# Editing a nanobody against a polymerase nucleotidyl transferase domain

The target was a polymerase nucleotidyl transferase domain-containing protein from Adonisia turfae CCMR0082.

Target sequence: MSTLEYLRQEKRDEILALAEKHGISNVRIFGSVAREKDTPDSDVDFLINLQEGHGLFDWIHFKQDLEELLNLDIDVWPESNLKPYILPGILADAQPL

Starting nanobody, numbered sequentially along the chain: QVQLQESGGGLVQAGGSLRLSCTTSGLTLSTALVSWFRQAPGEEREFVGAIVVKHGMIDYADSVKGRFTISRDNAKNTFYLQMNSLKTEDTAVYYCAAGDLKTLTYNNLFSYWGQGTQVTVSS

Modelled complex:
């Protein structure tokens, strides 16, 4: 089972429950995992939106909860923090859970 | 050893500006969380703002939003707190703090602290 399949098929509901807990929406996967080119050393890249009233500490706690749930190296990217010249490439890769 | 050194504190009149610096050593910047805190006499330490170094995500306490700005010298291990429109209630010792996103725990986000720099805002 690929990492992408694992996240989307086995862990989807738990990931989305953690996102809702921390005021995070629009959870997408991008990068090497989304392209199915990942290695055992690859981070899992998530692209997310922070809902109004939520900020840095919600981001930190979501990242920590995901790492605990998945036992994987997790990188969480708020869409609002991406540079305009990088964003189109990331959106082209991004896959919803 | 990770070390943090603040500088730039001093006396300033209300409405004025001041820039604090935090010089870091030994910190793994690609996984760093760097923050400013402050403590007024007789009060608990208060969060001012923080930056996630890798992503550039910055958050501020509501009391300083729009007046304070965190920035970083990309060529150096130095972080800045630009404080504008200062008020007497901004008087405090300001601390730089850091944590590593790979090793921090739910209840301990900041493992490293500087010695602090005094900011005094006179009316």
């Amino acid at each position: 089972m690929s990492t992408l399949e694992y996240l989307r098929q086995e862990k989807r509901d738990e990931i989305l429950a953690l996102a809702e807990k921390h005021g995070i929406s629009n959870v997408r996967i991008f990068g090497s995992v989304a392209r199915e080119k990942d290695t055992p050393d690859s981070d899992v890249d998530f692209l997310i939106n922070l809902q109004e009233g939520h900020g840095l500490f919600d981001w930190i706690h979501f990242k920590q909860d995901l790492e605990e749930l998945l036992n994987l190296d997790i990188d969480v990217w708020p869409e609002s923090n991406l540079k305009p010249y990088i964003l189109p490439g990331i959106l082209a890769d991004a896959q919803p859970l | 050893q990770v070390q943090l050194q603040e500088s730039g504190g001093g006396l300033v009149q209300a409405g004025g500006s001041l820039r604090l610096s935090c010089t870091t050593s030994g910190l793994t910047l690609s996984t760093a969380l760097v923050s400013w805190f402050r403590q007024a006499p007789g009060e608990e330490r208060e969060f001012v703002g923080a930056i996630v170094v890798k992503h550039g995500m910055i958050d501020y306490a509501d009391s300083v939003k729009g007046r304070f700005t965190i920035s970083r010298d990309n060529a150096k291990n130095t972080f800045y707190l630009q404080m504008n429109s200062l008020k007497t209630e901004d008087t405090a010792v300001y601390y730089c703090a850091a944590g590593d996103l790979k090793t921090l725990t739910y209840n301990n986000l900041f493992s490293y602290w500087g010695q602090g720099t005094q900011v005094t805002v006179s009316s």

Every structure here was computed, and every binding outcome is a prediction from a modeled interface, not a measurement.

1. The M57Q mutant was predicted to bind less tightly than the starting design. In the binder's CDR2, methionine had packed against the target's G55, L56, W59 and N81, whereas glutamine reached only P78 and N81. A polar amide was probably a poor substitute beside the greasy leucine and tryptophan.

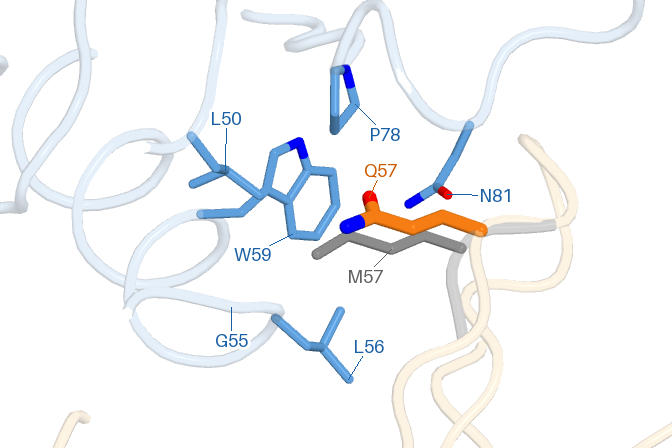
M57Q beside the target's L56, W59, P78 and N81, with the old side chain gray, the new one orange and target residues blue. Here and below, any dashes link polar atoms that lie close in one sampled model; the text follows the consensus of the predictions, so the two can differ.

2. Introduced together, M57N and Y106L produced a large predicted loss in binding. They replaced that same methionine and a CDR3 tyrosine that had rested on the target's H61. The mutant could not be placed confidently, so its contacts were unknown, though another amide at 57 may have repeated the earlier problem.

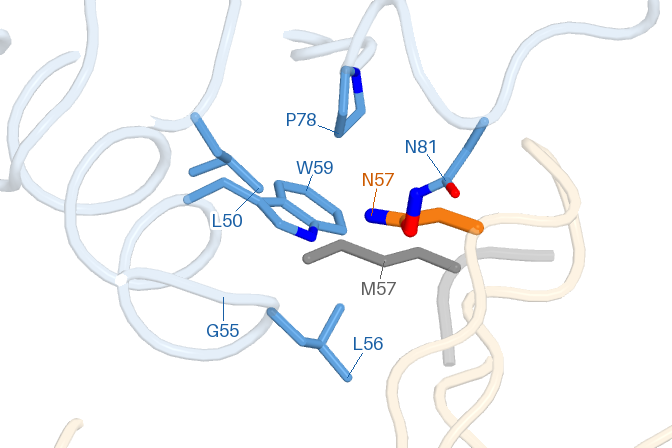
M57N with the target's G55, L56, W59 and N81.

3. Following D59N and Y106N, the binder was expected to bind more weakly. The CDR2 aspartate had packed on the target's L56 and hydrogen-bonded to its backbone, while the tyrosine had met H61. With no reliable pose, neither edit could be singled out.

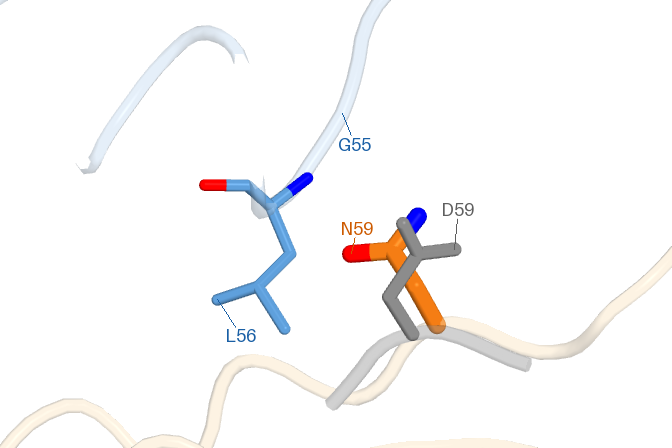
D59N with the target's G55 and L56.

4. The L101K mutant was predicted to bind less tightly than the running best, still the starting design. This CDR3 residue traded packing on the target's W59 for a salt bridge with D73. Despite new contacts elsewhere, the charge pair apparently could not repay the loss of leucine against tryptophan.

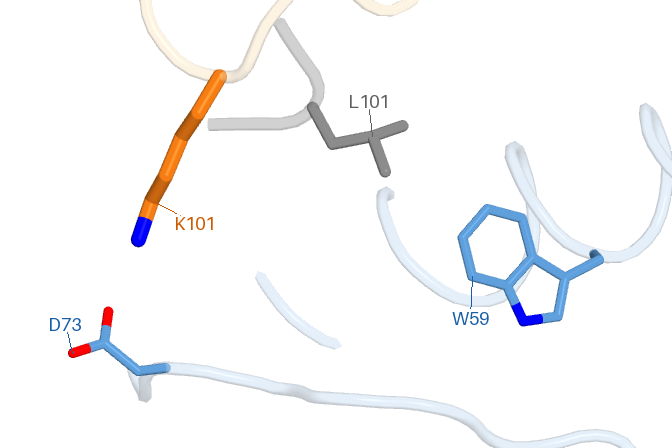
L101K with the target's W59 and D73.

5. Together, Y106H and L109S produced essentially no net change in predicted binding. In CDR3, histidine kept the tyrosine's contact with the target's H61, while serine lost the leucine's hold on F57 and I60. Packing shifted elsewhere too, with the binder's L101 picking up I60, which may have compensated.

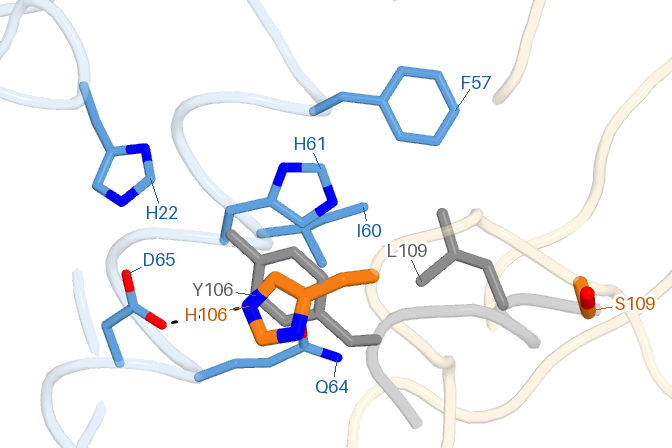
Y106H and L109S with the target's F57, I60, H61 and Q64.

6. Following A50V, the modeled binding was far weaker. The CDR2 alanine had only grazed the target's L56, and the mutant yielded no trustworthy pose. One possibility was that this spot had no room for a branched side chain.

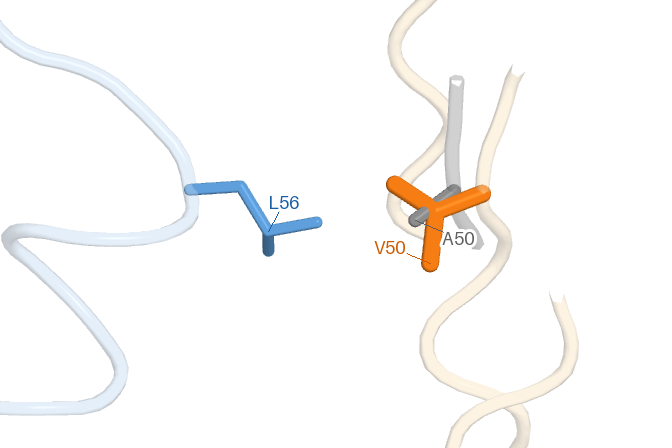
A50V with the target's L56.

7. The L33N mutant was expected to bind less tightly than the running best. Leucine in CDR1 had lain against the target's L56 and I60, but asparagine made no lasting contact. Those hydrocarbon side chains offered an amide nothing to hydrogen-bond with, which likely explained the drop.

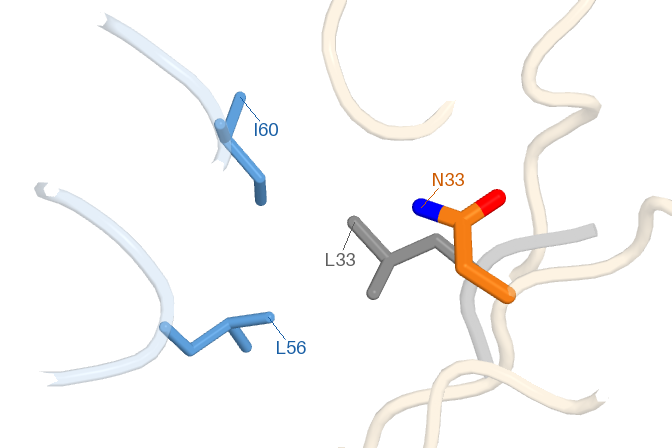
L33N with the target's L56 and I60.

8. Introduced into the running best, L104R produced a predicted gain in binding. The CDR3 leucine had only brushed the target's I60 and Q64, whereas arginine packed against E67. A long, positive side chain plausibly suited this acidic stretch, and the binder's V52, M57 and L101 also found new packing. This mutant became the running best.

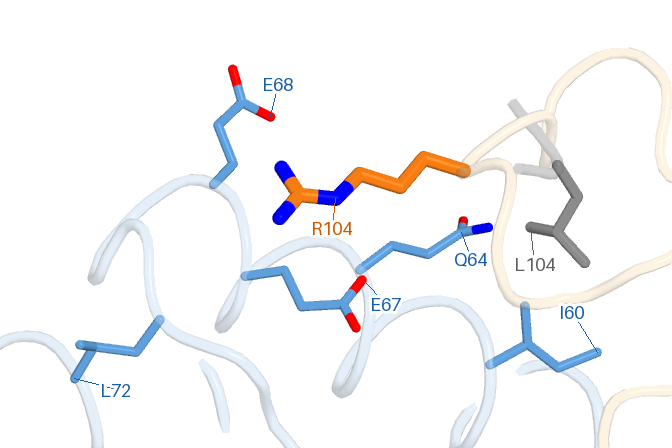
L104R with the target's I60, Q64, E67 and E68.

9. Following I51V and K54R in CDR2, the binder was predicted to bind more strongly. Residue 51 skimmed the target's L56 both before and after. Arginine kept the lysine's salt bridge with D75 and added packing on W77, as its flat charged group often does on aromatic rings. That suggested a reason for the gain, although neither edit was tested alone. Both were carried forward.

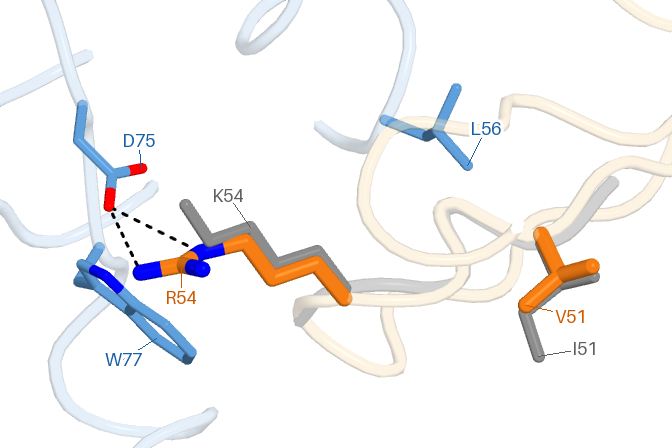
K54R and I51V with the target's L56, D75 and W77.

10. The mutant with D59Y and L109F was predicted to bind far less tightly than the running best. Tyrosine still packed on the target's L56 but lost the backbone hydrogen bond, while phenylalanine spread beyond F57 and I60 to H61 and Q64. Some contacts appeared elsewhere, but the binder's L33, V52 and R54 lost packing on I60, L56 and W77, respectively. The two bulky rings may have unsettled the fit.

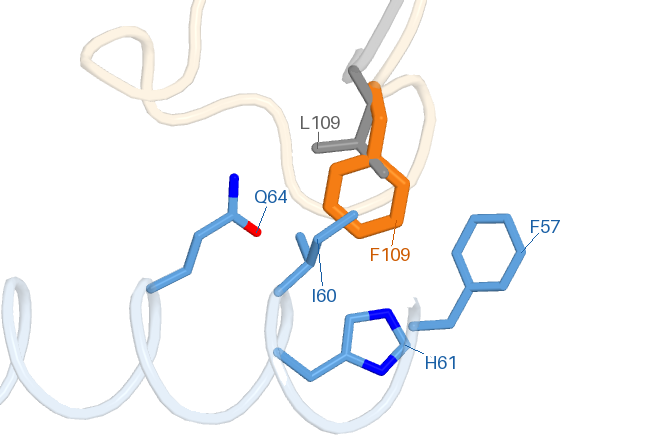
L109F with the target's F57, I60, H61 and Q64.

11. On its own, V51T produced no real change in predicted binding, and valine stayed. Both side chains barely reached the target's L56, so this position seemed to contribute little directly.

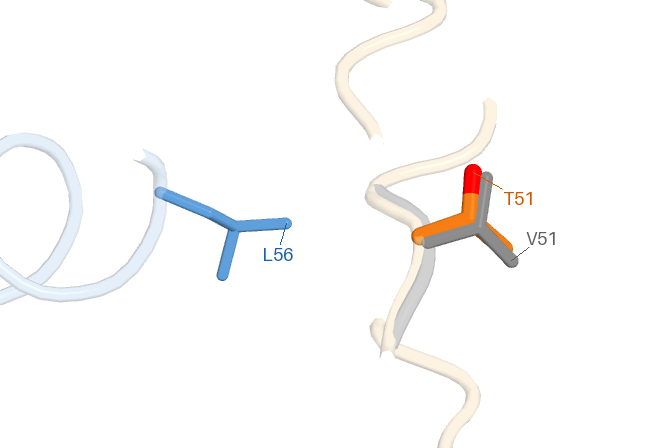
V51T with the target's L56.

12. Following H55F, the binder was expected to bind more strongly. The CDR2 histidine had packed on the target's W59 and W77, with hydrogen bonds involving D75, V76 and N81. Phenylalanine gave up those bonds, kept both tryptophans and added P78 and L82. Filling this hydrophobic pocket apparently mattered more than the polar contacts. The edit joined the running best.

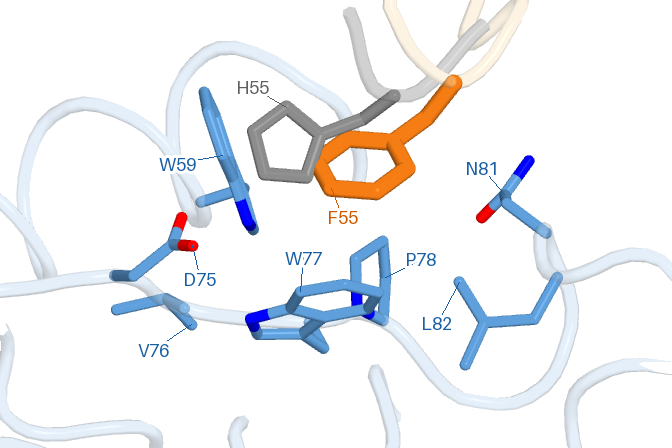
H55F with the target's W59, D75, W77, P78 and L82.

13. The R104K mutant was predicted to bind about as well as the running best, which kept its arginine. By now that arginine packed on the target's E67, hydrogen-bonded to the L72 backbone and formed a salt bridge with D73. Lysine retained only the E67 contact, suggesting that length and positive charge counted for more than those particular bonds.

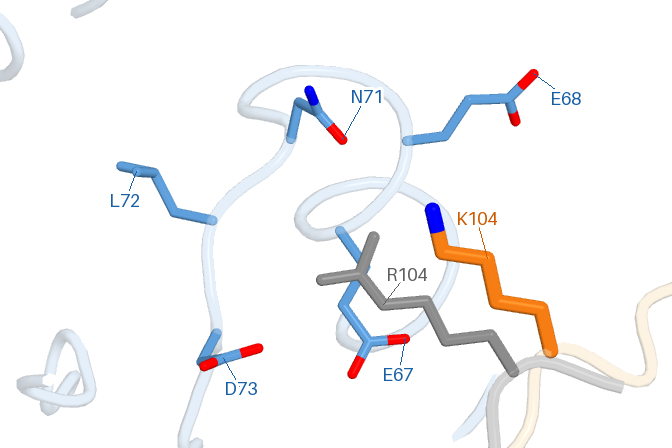
R104K with the target's E67, L72 and D73.

14. Introduced together, F55S and T105Y produced a large predicted loss in binding. Serine left the pocket formed by the target's W59, W77, P78 and L82, and only grazed N81. In CDR3, threonine had hardly met Q64, and tyrosine found no stable partner. The emptied pocket was the likelier cause, though the pairing left that unproven.

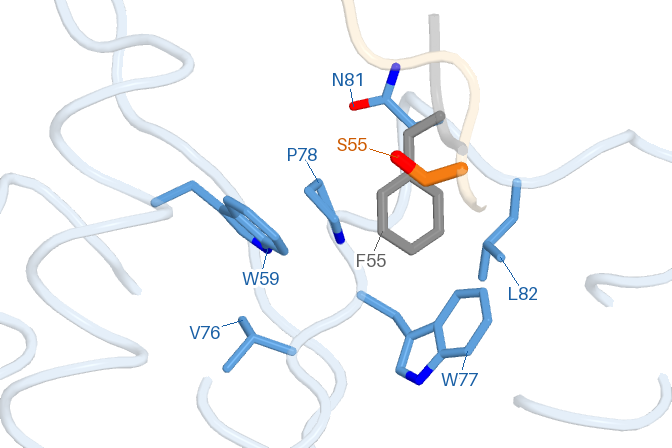
F55S with the target's W59, W77, P78, N81 and L82.

15. Following R54P and R104M, the modeled binding was far weaker. Proline lost the target's D75 and W77, while methionine gave up E67, L72 and D73 and merely brushed I60 and Q64. Removing both positive charges probably hurt, and proline may also have distorted CDR2, where neighboring residues lost packing.

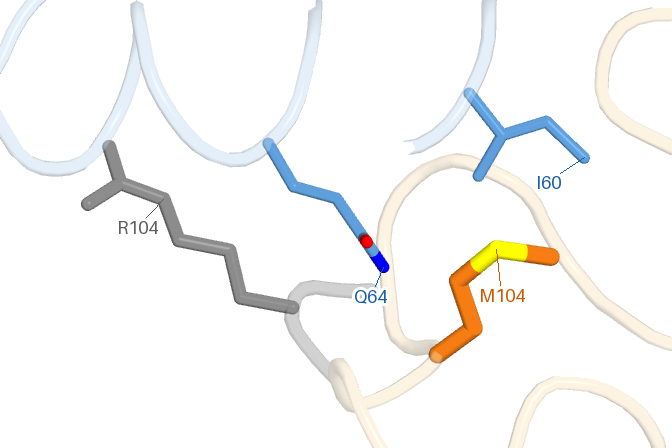
R104M with the target's I60 and Q64, the old binder laid onto the new pose.

16. The T105V mutant was expected to bind about as well as the running best, and was not kept. Threonine and valine each made only glancing contact with the target's Q64, so the hydroxyl appeared dispensable.

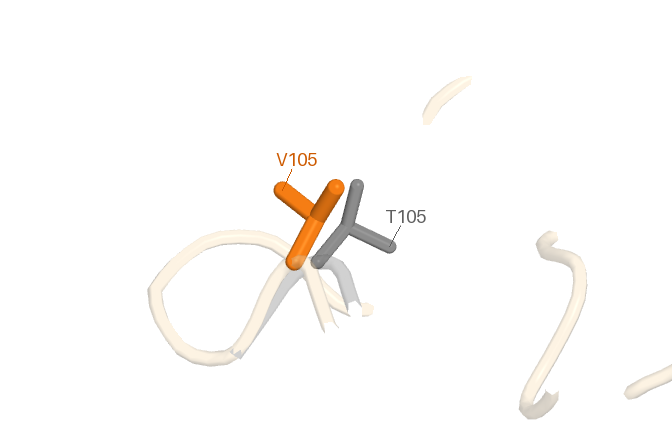
T105V, with no target residue close enough to be drawn.

The best design overall came from mutant 12 and carried I51V, K54R, H55F and L104R. It had a confidently modeled interface and was predicted to bind far better than the start.

Final sequence: QVQLQESGGGLVQAGGSLRLSCTTSGLTLSTALVSWFRQAPGEEREFVGAVVVRFGMIDYADSVKGRFTISRDNAKNTFYLQMNSLKTEDTAVYYCAAGDLKTRTYNNLFSYWGQGTQVTVSS

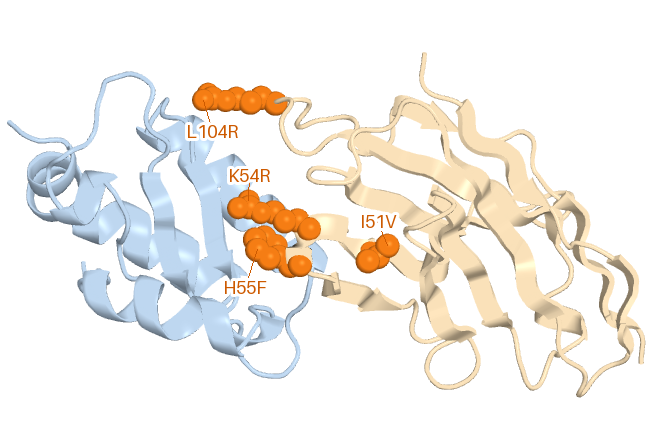
The final complex, with the target pale blue, the binder pale orange and side chains that differ from the start as orange spheres.

The predictions favored a hydrophobic center over the target's L56, W59, I60, W77, P78 and L82. On the binder, that meant phenylalanine at 55, methionine at 57, leucines at 33 and 101, and a small alanine at 50, supported by V52. The binder's F47 and L109 covered the target's F57, although L109 could be given up in one double mutant.

Beside that center, the predictions favored long, positive side chains facing the target's acidic residues: arginine at binder position 54 for D75 and the nearby W77, and arginine or lysine at 104 for E67. Binder positions 51 and 105 tolerated conservative swaps.

The edits to avoid, by these predictions, were polar or charged replacements at binder positions 33, 57 and 101, even one offering a salt bridge, and extra bulk at 50. Shrinking residue 55, replacing D59 and removing the positive charges also looked unfavorable, though those changes were only tried in pairs.